The binder covers an exposed strand edge and a neighboring hydrophobic patch on the carbon storage regulator of the Stutzerimonas stutzeri group. One strand of the 93-residue minibinder pairs with that edge, while its helices rest against the patch.

Target sequence: MGKLLINRNRGQRVRLGVAEGHDPAELIRQLMTEGIWIEGEWVEARGQFRLVIEAPDGVQVLREELLANVR

Starting binder: DNAANRALSPEARAQLKGVSAEDRRELRDILRAQAERAERDPNLRRGVTVILEVPKAVFQDPELFRQFLRFLRRQLGQPRSPIASLEIRVVDQ

Here is the predicted structure of the unmutated complex.
């Protein structure tokens, strides 16, 4: 189970995807067993939501804008 | 109904046509309940939108899909969840 800290402005999104090459049945089993834990707090001084995301190894956690960084 | 549809990509809605009517109804109920909760809770108005990419195979296997539904119900039912909005997309894996 990996841990990731990210900051999100209002309206920004986080993507939870399947790690490349990961078996879908194994992914669902991991989700049922380990779960995904998302904790967050609003940081008023920065106007951002600070998130701590803990997810199984088969779950890829990315900021949405990394997907939109296509040239 | 419309809230649940907004949480599902066109591809996800297409995949749901192959899912039993009961399981489709449960997914839509989960998504509607989340949208209604987010609308009523001022703290969730500051929450995040989560894009959940679900492998196509999960929609194609009833046992996997029902396990996915149990996961969603547990995940979205957590107290103090920061998730304001959920969007479900489909990926080929």
């Amino acid at each position: 189970m990996g841990k990731l800290l990210i900051n999100r402005n209002r309206g920004q999104r986080v993507r939870l995807g399947v790690a490349e090459g990961h078996d879908p049945a194994e992914l669902i089993r991991q989700l049922m067993t380990e779960g995904i834990w998302i904790e967050g707090e609003w940081v008023e001084a920065r106007g951002q939501f600070r998130l701590v995301i803990e997810a199984p190894d088969g779950v890829q956690v990315l900021r949405e804008e990394l997907l939109a960084n296509v040239r | 109904d419309n809230a649940a549809n907004r949480a599902l990509s066109p591809e996800a809605r297409a995949q749901l046509k192959g899912v039993s009517a009961e399981d489709r109804r449960e997914l839509r109920d989960i998504l509607r309940a989340q949208a209604e909760r987010a609308e009523r809770d001022p703290n969730l108005r500051r929450g995040v939108t989560v894009i959940l990419e679900v492998p196509k195979a999960v929609f194609q296997d009833p046992e996997l899909f029902r396990q996915f539904l149990r996961f969603l119900r547990r995940q979205l039912g957590q107290p103090r969840s920061p998730i304001a909005s959920l969007e479900i997309r489909v990926v080929d894996q």

All structures and binding outcomes here come from computation, not measurement. Residues belong to the binder unless marked as the target's.

## Variant 1: N5D

Problem: Would N5D give a better binder than the starting design?

Solution: No, an equivalent one is predicted. Position 5, in the first helix, makes no lasting target contact as either asparagine or aspartate. The starting design stays.

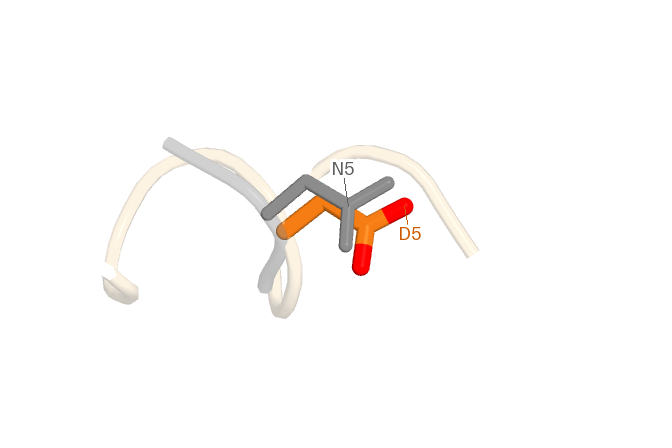
N5D, with no target residue near enough to draw; close-ups show old side chains in gray, new ones in orange and target residues in blue. The close-ups each come from a single predicted structure, whose polar contacts are dashed; only those that persist from model to model count as bonds in the text.

## Variant 2: F71W

Problem: Would you expect F71W to help the binder engage the target?

Solution: No, predicted engagement seems unaffected. Either ring, projecting from the sixth helix, lies against target L31 and I36, so the larger one finds no new partner. F71 stays.

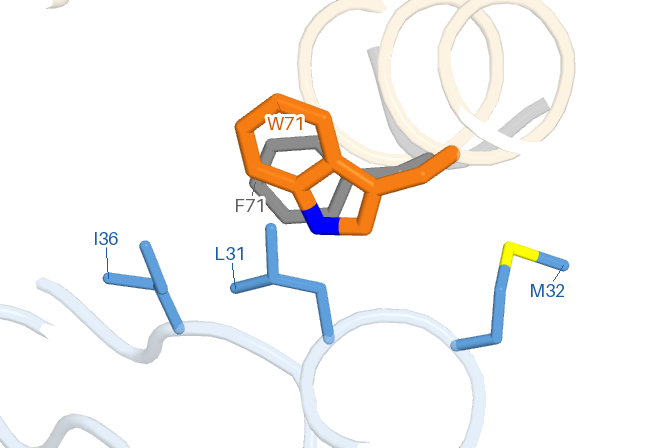
F71W beside target L31, M32 and I36.

## Variant 3: I51L

Problem: Is I51L harmful or helpful?

Solution: Neither, by prediction. Leucine loses the packing against target R13 and E64 but preserves the pairing strand's backbone hydrogen bonds to target V14 and L16, which may matter more. I51 stays.

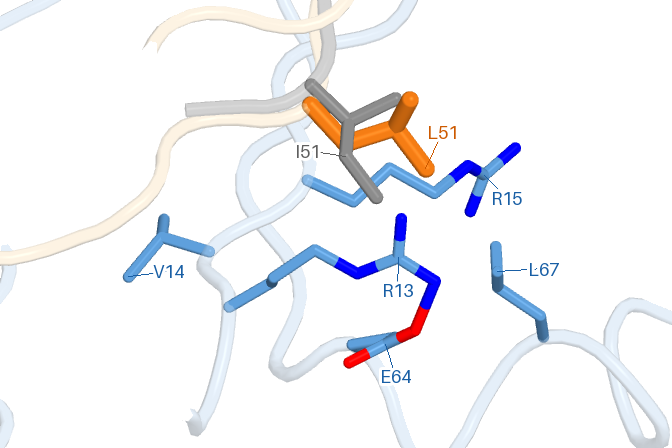
I51L with target R13, V14, R15, E64 and L67.

## Variant 4: Q75H

Problem: Does Q75H leave binding unchanged?

Solution: Yes, predicted binding is about the same. Like glutamine, histidine reaches from the sixth helix to touch target I36 and hydrogen-bond to its backbone. Q75 stays.

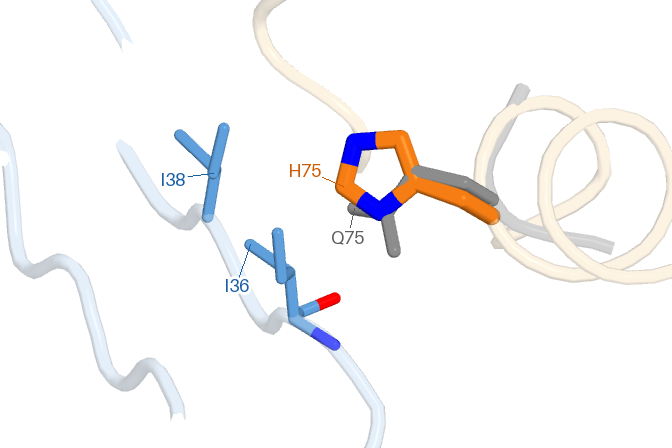
Q75H near target I36 and I38.

## Variant 5: R46K

Problem: Would ordering R46K give me a better binder?

Solution: No, a comparable one is expected. In the fourth helix, lysine still rests on target W42 and F49 but loses the salt bridge to target E44, which therefore seems dispensable. R46 stays.

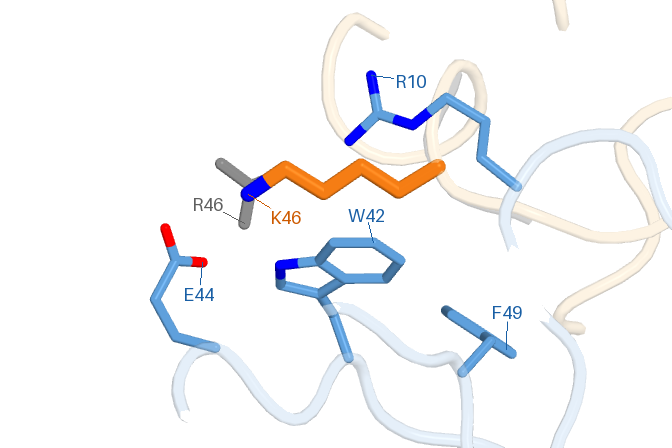
R46K with target R10, W42, E44 and F49.

## Variant 6: E53K

Problem: Should E53K help the binder engage?

Solution: No, it is predicted to hinder engagement. E53, on the pairing strand, forms a salt bridge with target R15 and a backbone hydrogen bond with target L16. The lysine variant cannot be placed reliably, plausibly because attraction to that arginine becomes repulsion. E53 stays.

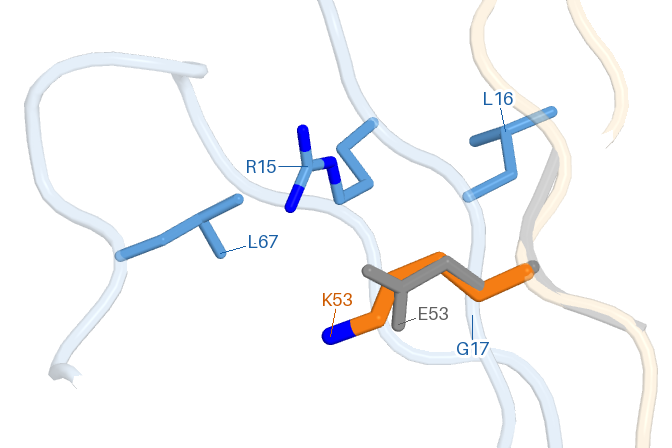
E53K with target R15, L16, G17 and L67.

## Variant 7: E87R

Problem: Is E87R harmful or helpful?

Solution: Apparently neither, as modelled. On the second strand, a salt bridge to target R13 gives way to neighboring positive charges. These flexible side chains may tolerate each other by turning toward water. E87 stays.

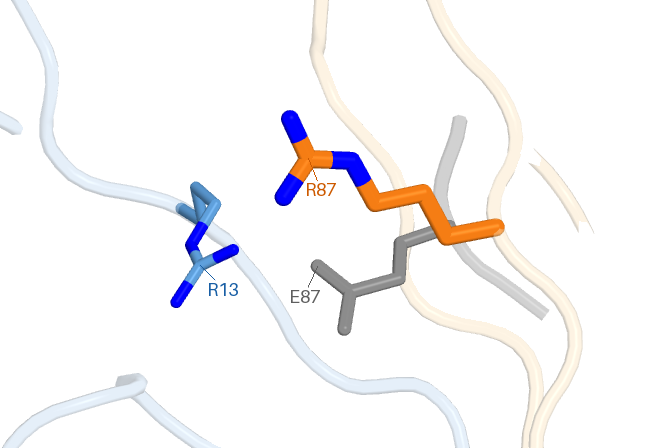
E87R beside target R13.

## Variant 8: E87S

Problem: Does E87S leave binding unchanged?

Solution: Yes, computed binding is essentially level. The short serine has no persistent target contact, again suggesting that the bridge to target R13 contributes little. The starting design remains the best design so far.

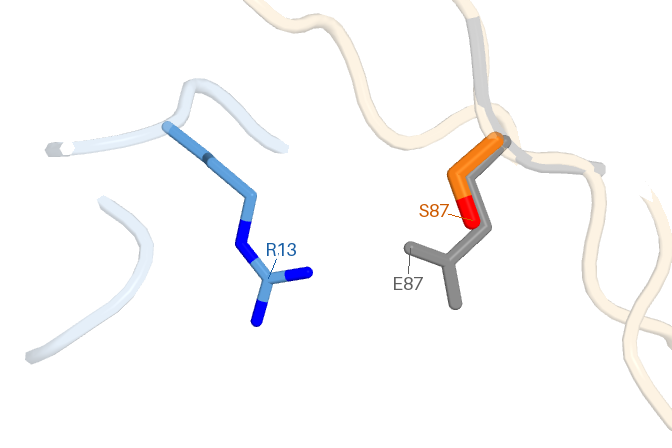
E87S near target R13.

## Variant 9: T49R

Problem: Would T49R give me a better binder than I have now?

Solution: Yes, a far better one is predicted. On the pairing strand, arginine retains threonine's contact with target R13 and backbone hydrogen bond to target V14. It also touches target G11 and hydrogen-bonds to its backbone, which may secure this end of the strand despite the like charge of target R13.

Nearby, I51 gains contact with target R15, E53 with target G17 and V48 with target I38, while R45, R46 and V48 release target R10, W42 and R8, respectively. T49R is carried forward.

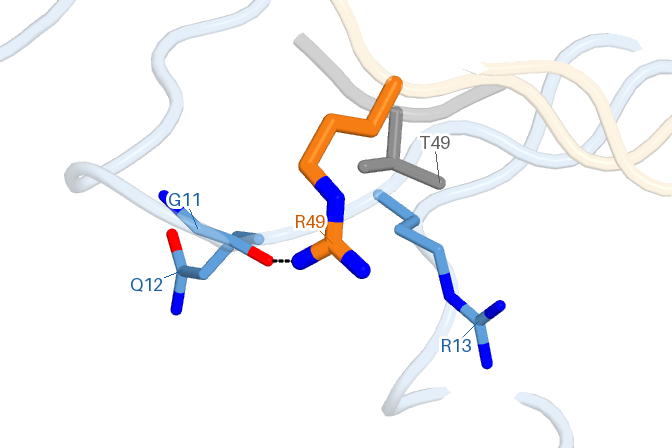
T49R with target G11, Q12 and R13.

## Variant 10: Q34H

Problem: Would you expect adding Q34H to help engagement?

Solution: Yes, it is predicted to help. Neither residue at this third-helix position steadily touches the target, so direct contacts do not explain the gain. Elsewhere, loop residues Q78, R80 and S81 settle against target W37, while F71 leaves target I36 and P82 leaves target I38. The best design so far is now Q34H/T49R.

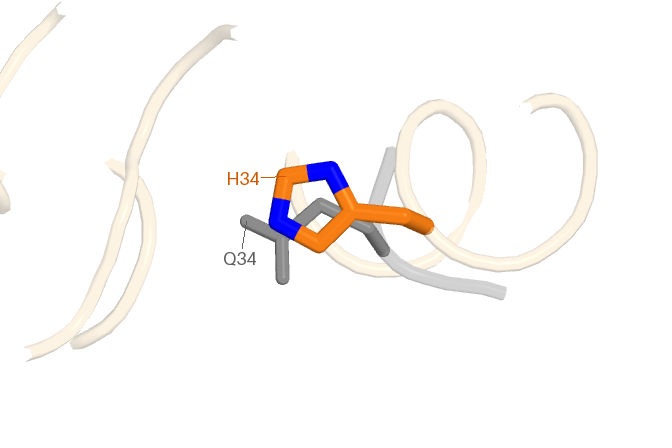
Q34H, with no target residue close enough to show.

## Variant 11: V48I

Problem: Is V48I harmful or helpful?

Solution: Neither, the prediction suggests. This pairing-strand position keeps touching target I38 and trades target V14 for target L51, seemingly an even exchange of hydrophobic contacts. V48 stays.

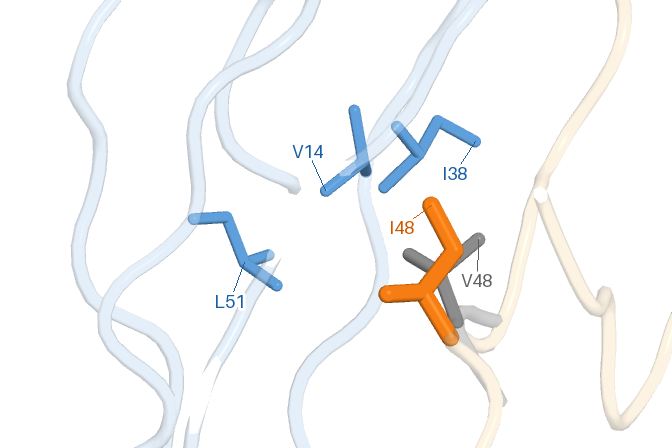
V48I among target V14, I38 and L51.

## Variant 12: P55I

Problem: Does P55I leave binding unchanged?

Solution: No, predicted binding falls sharply. At the end of the pairing strand, proline nestles against target V18, P24 and L27. With isoleucine, no dependable bound arrangement emerges. Proline's compact ring and constrained backbone probably provide a fit that hydrophobicity alone cannot. P55 stays.

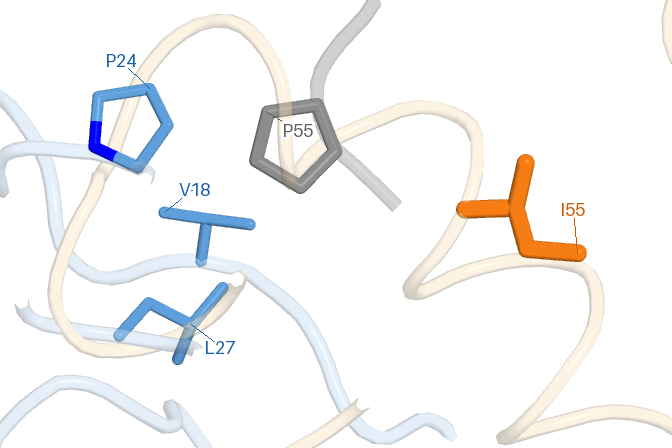
P55I laid onto the earlier design's pose, with target V18, P24 and L27.

## Variant 13: V50F/R74L/Q75V

Problem: Would ordering V50F/R74L/Q75V give me a better binder?

Solution: No, a far worse one is predicted, and its placement is uncertain. Beforehand, V50 touches target L16, while R74 and Q75 in the sixth helix hydrogen-bond to the backbones of target M32 and I36. Leucine and valine side chains cannot make those bonds, and phenylalanine may crowd the paired strands. No single mutation can be blamed, and none is kept.

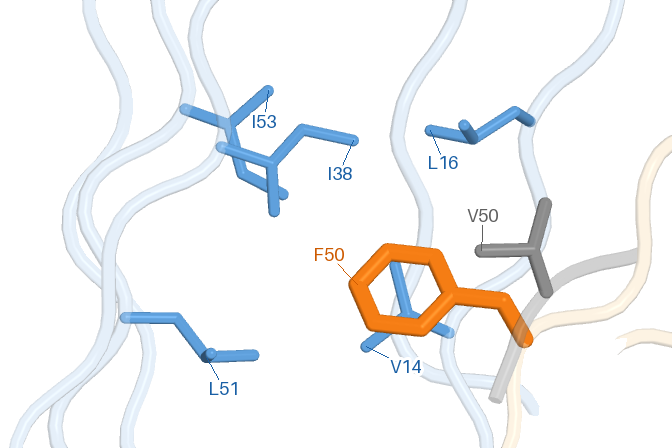
V50F among target V14, L16, I38, L51 and I53.

## Variant 14: R49I/A57Q/V91T

Problem: Would you expect R49I/A57Q/V91T to help engagement?

Solution: No, it is predicted to hinder engagement severely, leaving no trustworthy complex. Before mutation, R49 bonds to target G11, A57 in the fifth helix sits against target P24, and V91 on the second strand grazes target V18. Losing arginine's reach or enlarging alanine could be costly, but the effects cannot be separated. All three are discarded.

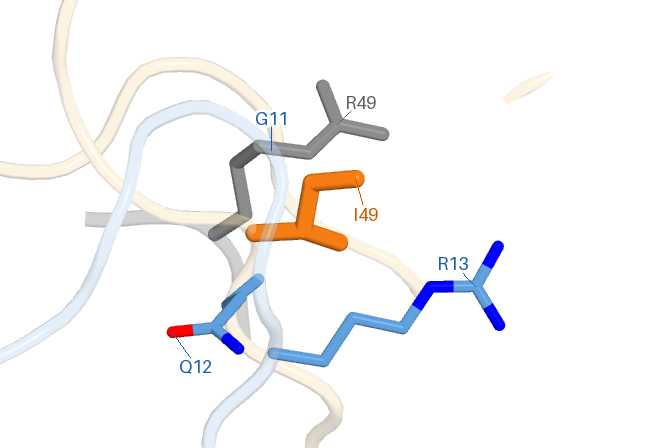
R49I with target G11, Q12 and R13.

## Variant 15: Q15K/V50L/S81I

Problem: Is Q15K/V50L/S81I harmful or helpful?

Solution: Helpful, by prediction. L50 keeps valine's contact with target L16 and extends to target I38. In the loop, S81 touches target W37 and I38 and hydrogen-bonds to the latter's backbone, whereas I81 lies against target I38 and G40. Position 15, in the second helix, has no lasting contact either way.

Fuller hydrophobic cover of target I38 may explain the gain, though no mutation is tested alone. All three join the best design so far.

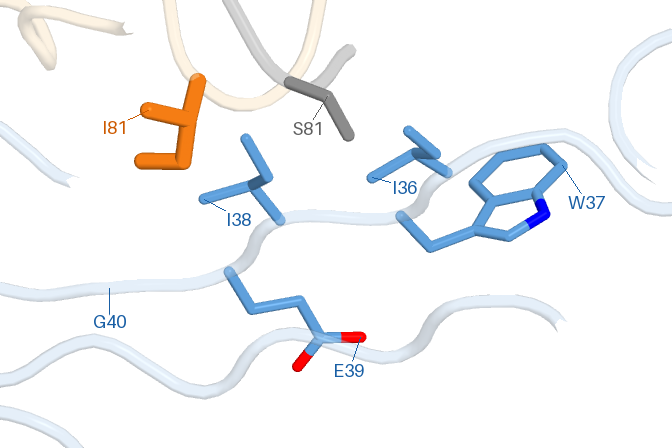
S81I with target I36, W37, I38, E39 and G40.

## Variant 16: L50M/A57F/R74L

Problem: Does L50M/A57F/R74L leave binding unchanged?

Solution: No, computed binding drops steeply, with no reliable placement. Methionine replaces the leucine touching target L16 and I38, phenylalanine adds bulk where alanine meets target P24, and R74L removes the side chain bonding to the backbone of target M32. Any of these could contribute, and none is kept.

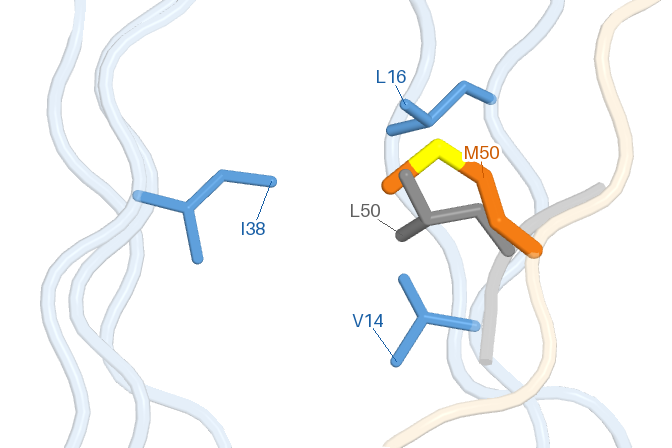
L50M among target V14, L16 and I38.

## Variant 17: R46I

Problem: Would R46I give me a better binder?

Solution: No, an equivalent one is predicted. In the best design so far, R46 only brushes target R10 and F49. Isoleucine skims those and target W42, so little seems to depend on this side chain. R46 stays.

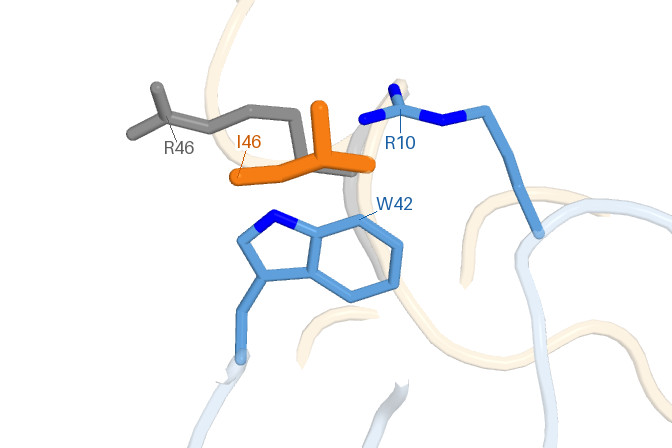
R46I near target R10 and W42.

## Variant 18: N5S

Problem: Should N5S help the binder engage?

Solution: No, modelled engagement seems unaffected. Serine, like asparagine, finds no steady target partner from the first helix. N5 stays.

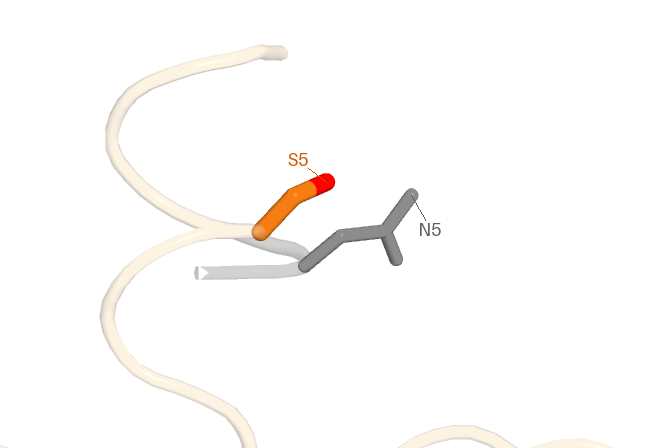
N5S, with no target residue within drawing range.

## Variant 19: R70I

Problem: Is R70I harmful or helpful?

Solution: Apparently neither, as computed. Both side chains lean from the sixth helix onto target M32, which Q67 now also touches. The contact probably needs only a nonpolar surface, which either residue supplies. R70 stays.

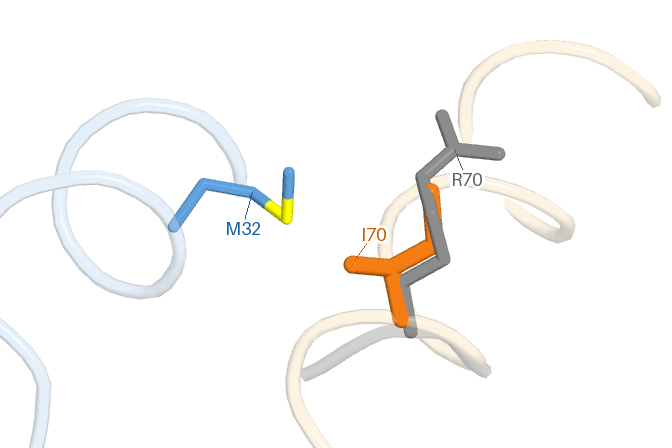
R70I beside target M32.

## What the target wants

The best design overall carries Q15K/Q34H/T49R/V50L/S81I and is predicted to bind far better than the start, with a confidently modelled interface.

Final binder: DNAANRALSPEARAKLKGVSAEDRRELRDILRAHAERAERDPNLRRGVRLILEVPKAVFQDPELFRQFLRFLRRQLGQPRIPIASLEIRVVDQ

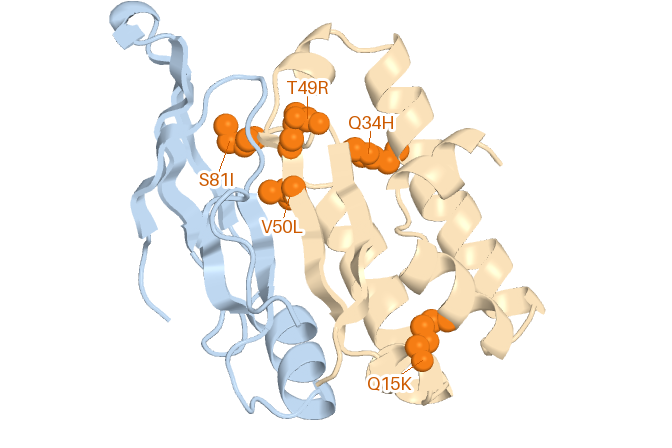
The whole final complex, with the target pale blue, the binder pale orange and side chains that differ from the start as orange spheres.

The predictions favor a strand whose positions 49, 51 and 53 pair with the backbone of target V14 and L16. Along it, they favor arginine at 49 reaching target G11, glutamate at 53 facing target R15, and proline at 55 against target V18, P24 and L27. Aliphatic residues at 50 and 81 around target I38 are supported as part of a combination, and histidine at 34 helps for unclear reasons.

Beside the strand, V58, L64, F68 and F71 give hydrophobic cover to the target helix bearing I28 and L31, while R74 and Q75 offer hydrogen bonds to the target backbone. Positions 5, 46, 48, 51, 70, 71 and 87 tolerate the mutations tried, and 75 accepts histidine.

The predictions argue against lysine at 53 and isoleucine at 55. More tentatively, since these mutations appear only in combinations, they discourage isoleucine at 49, phenylalanine or methionine at 50, larger residues at 57, and nonpolar replacements for the hydrogen-bond donors at 74 and 75.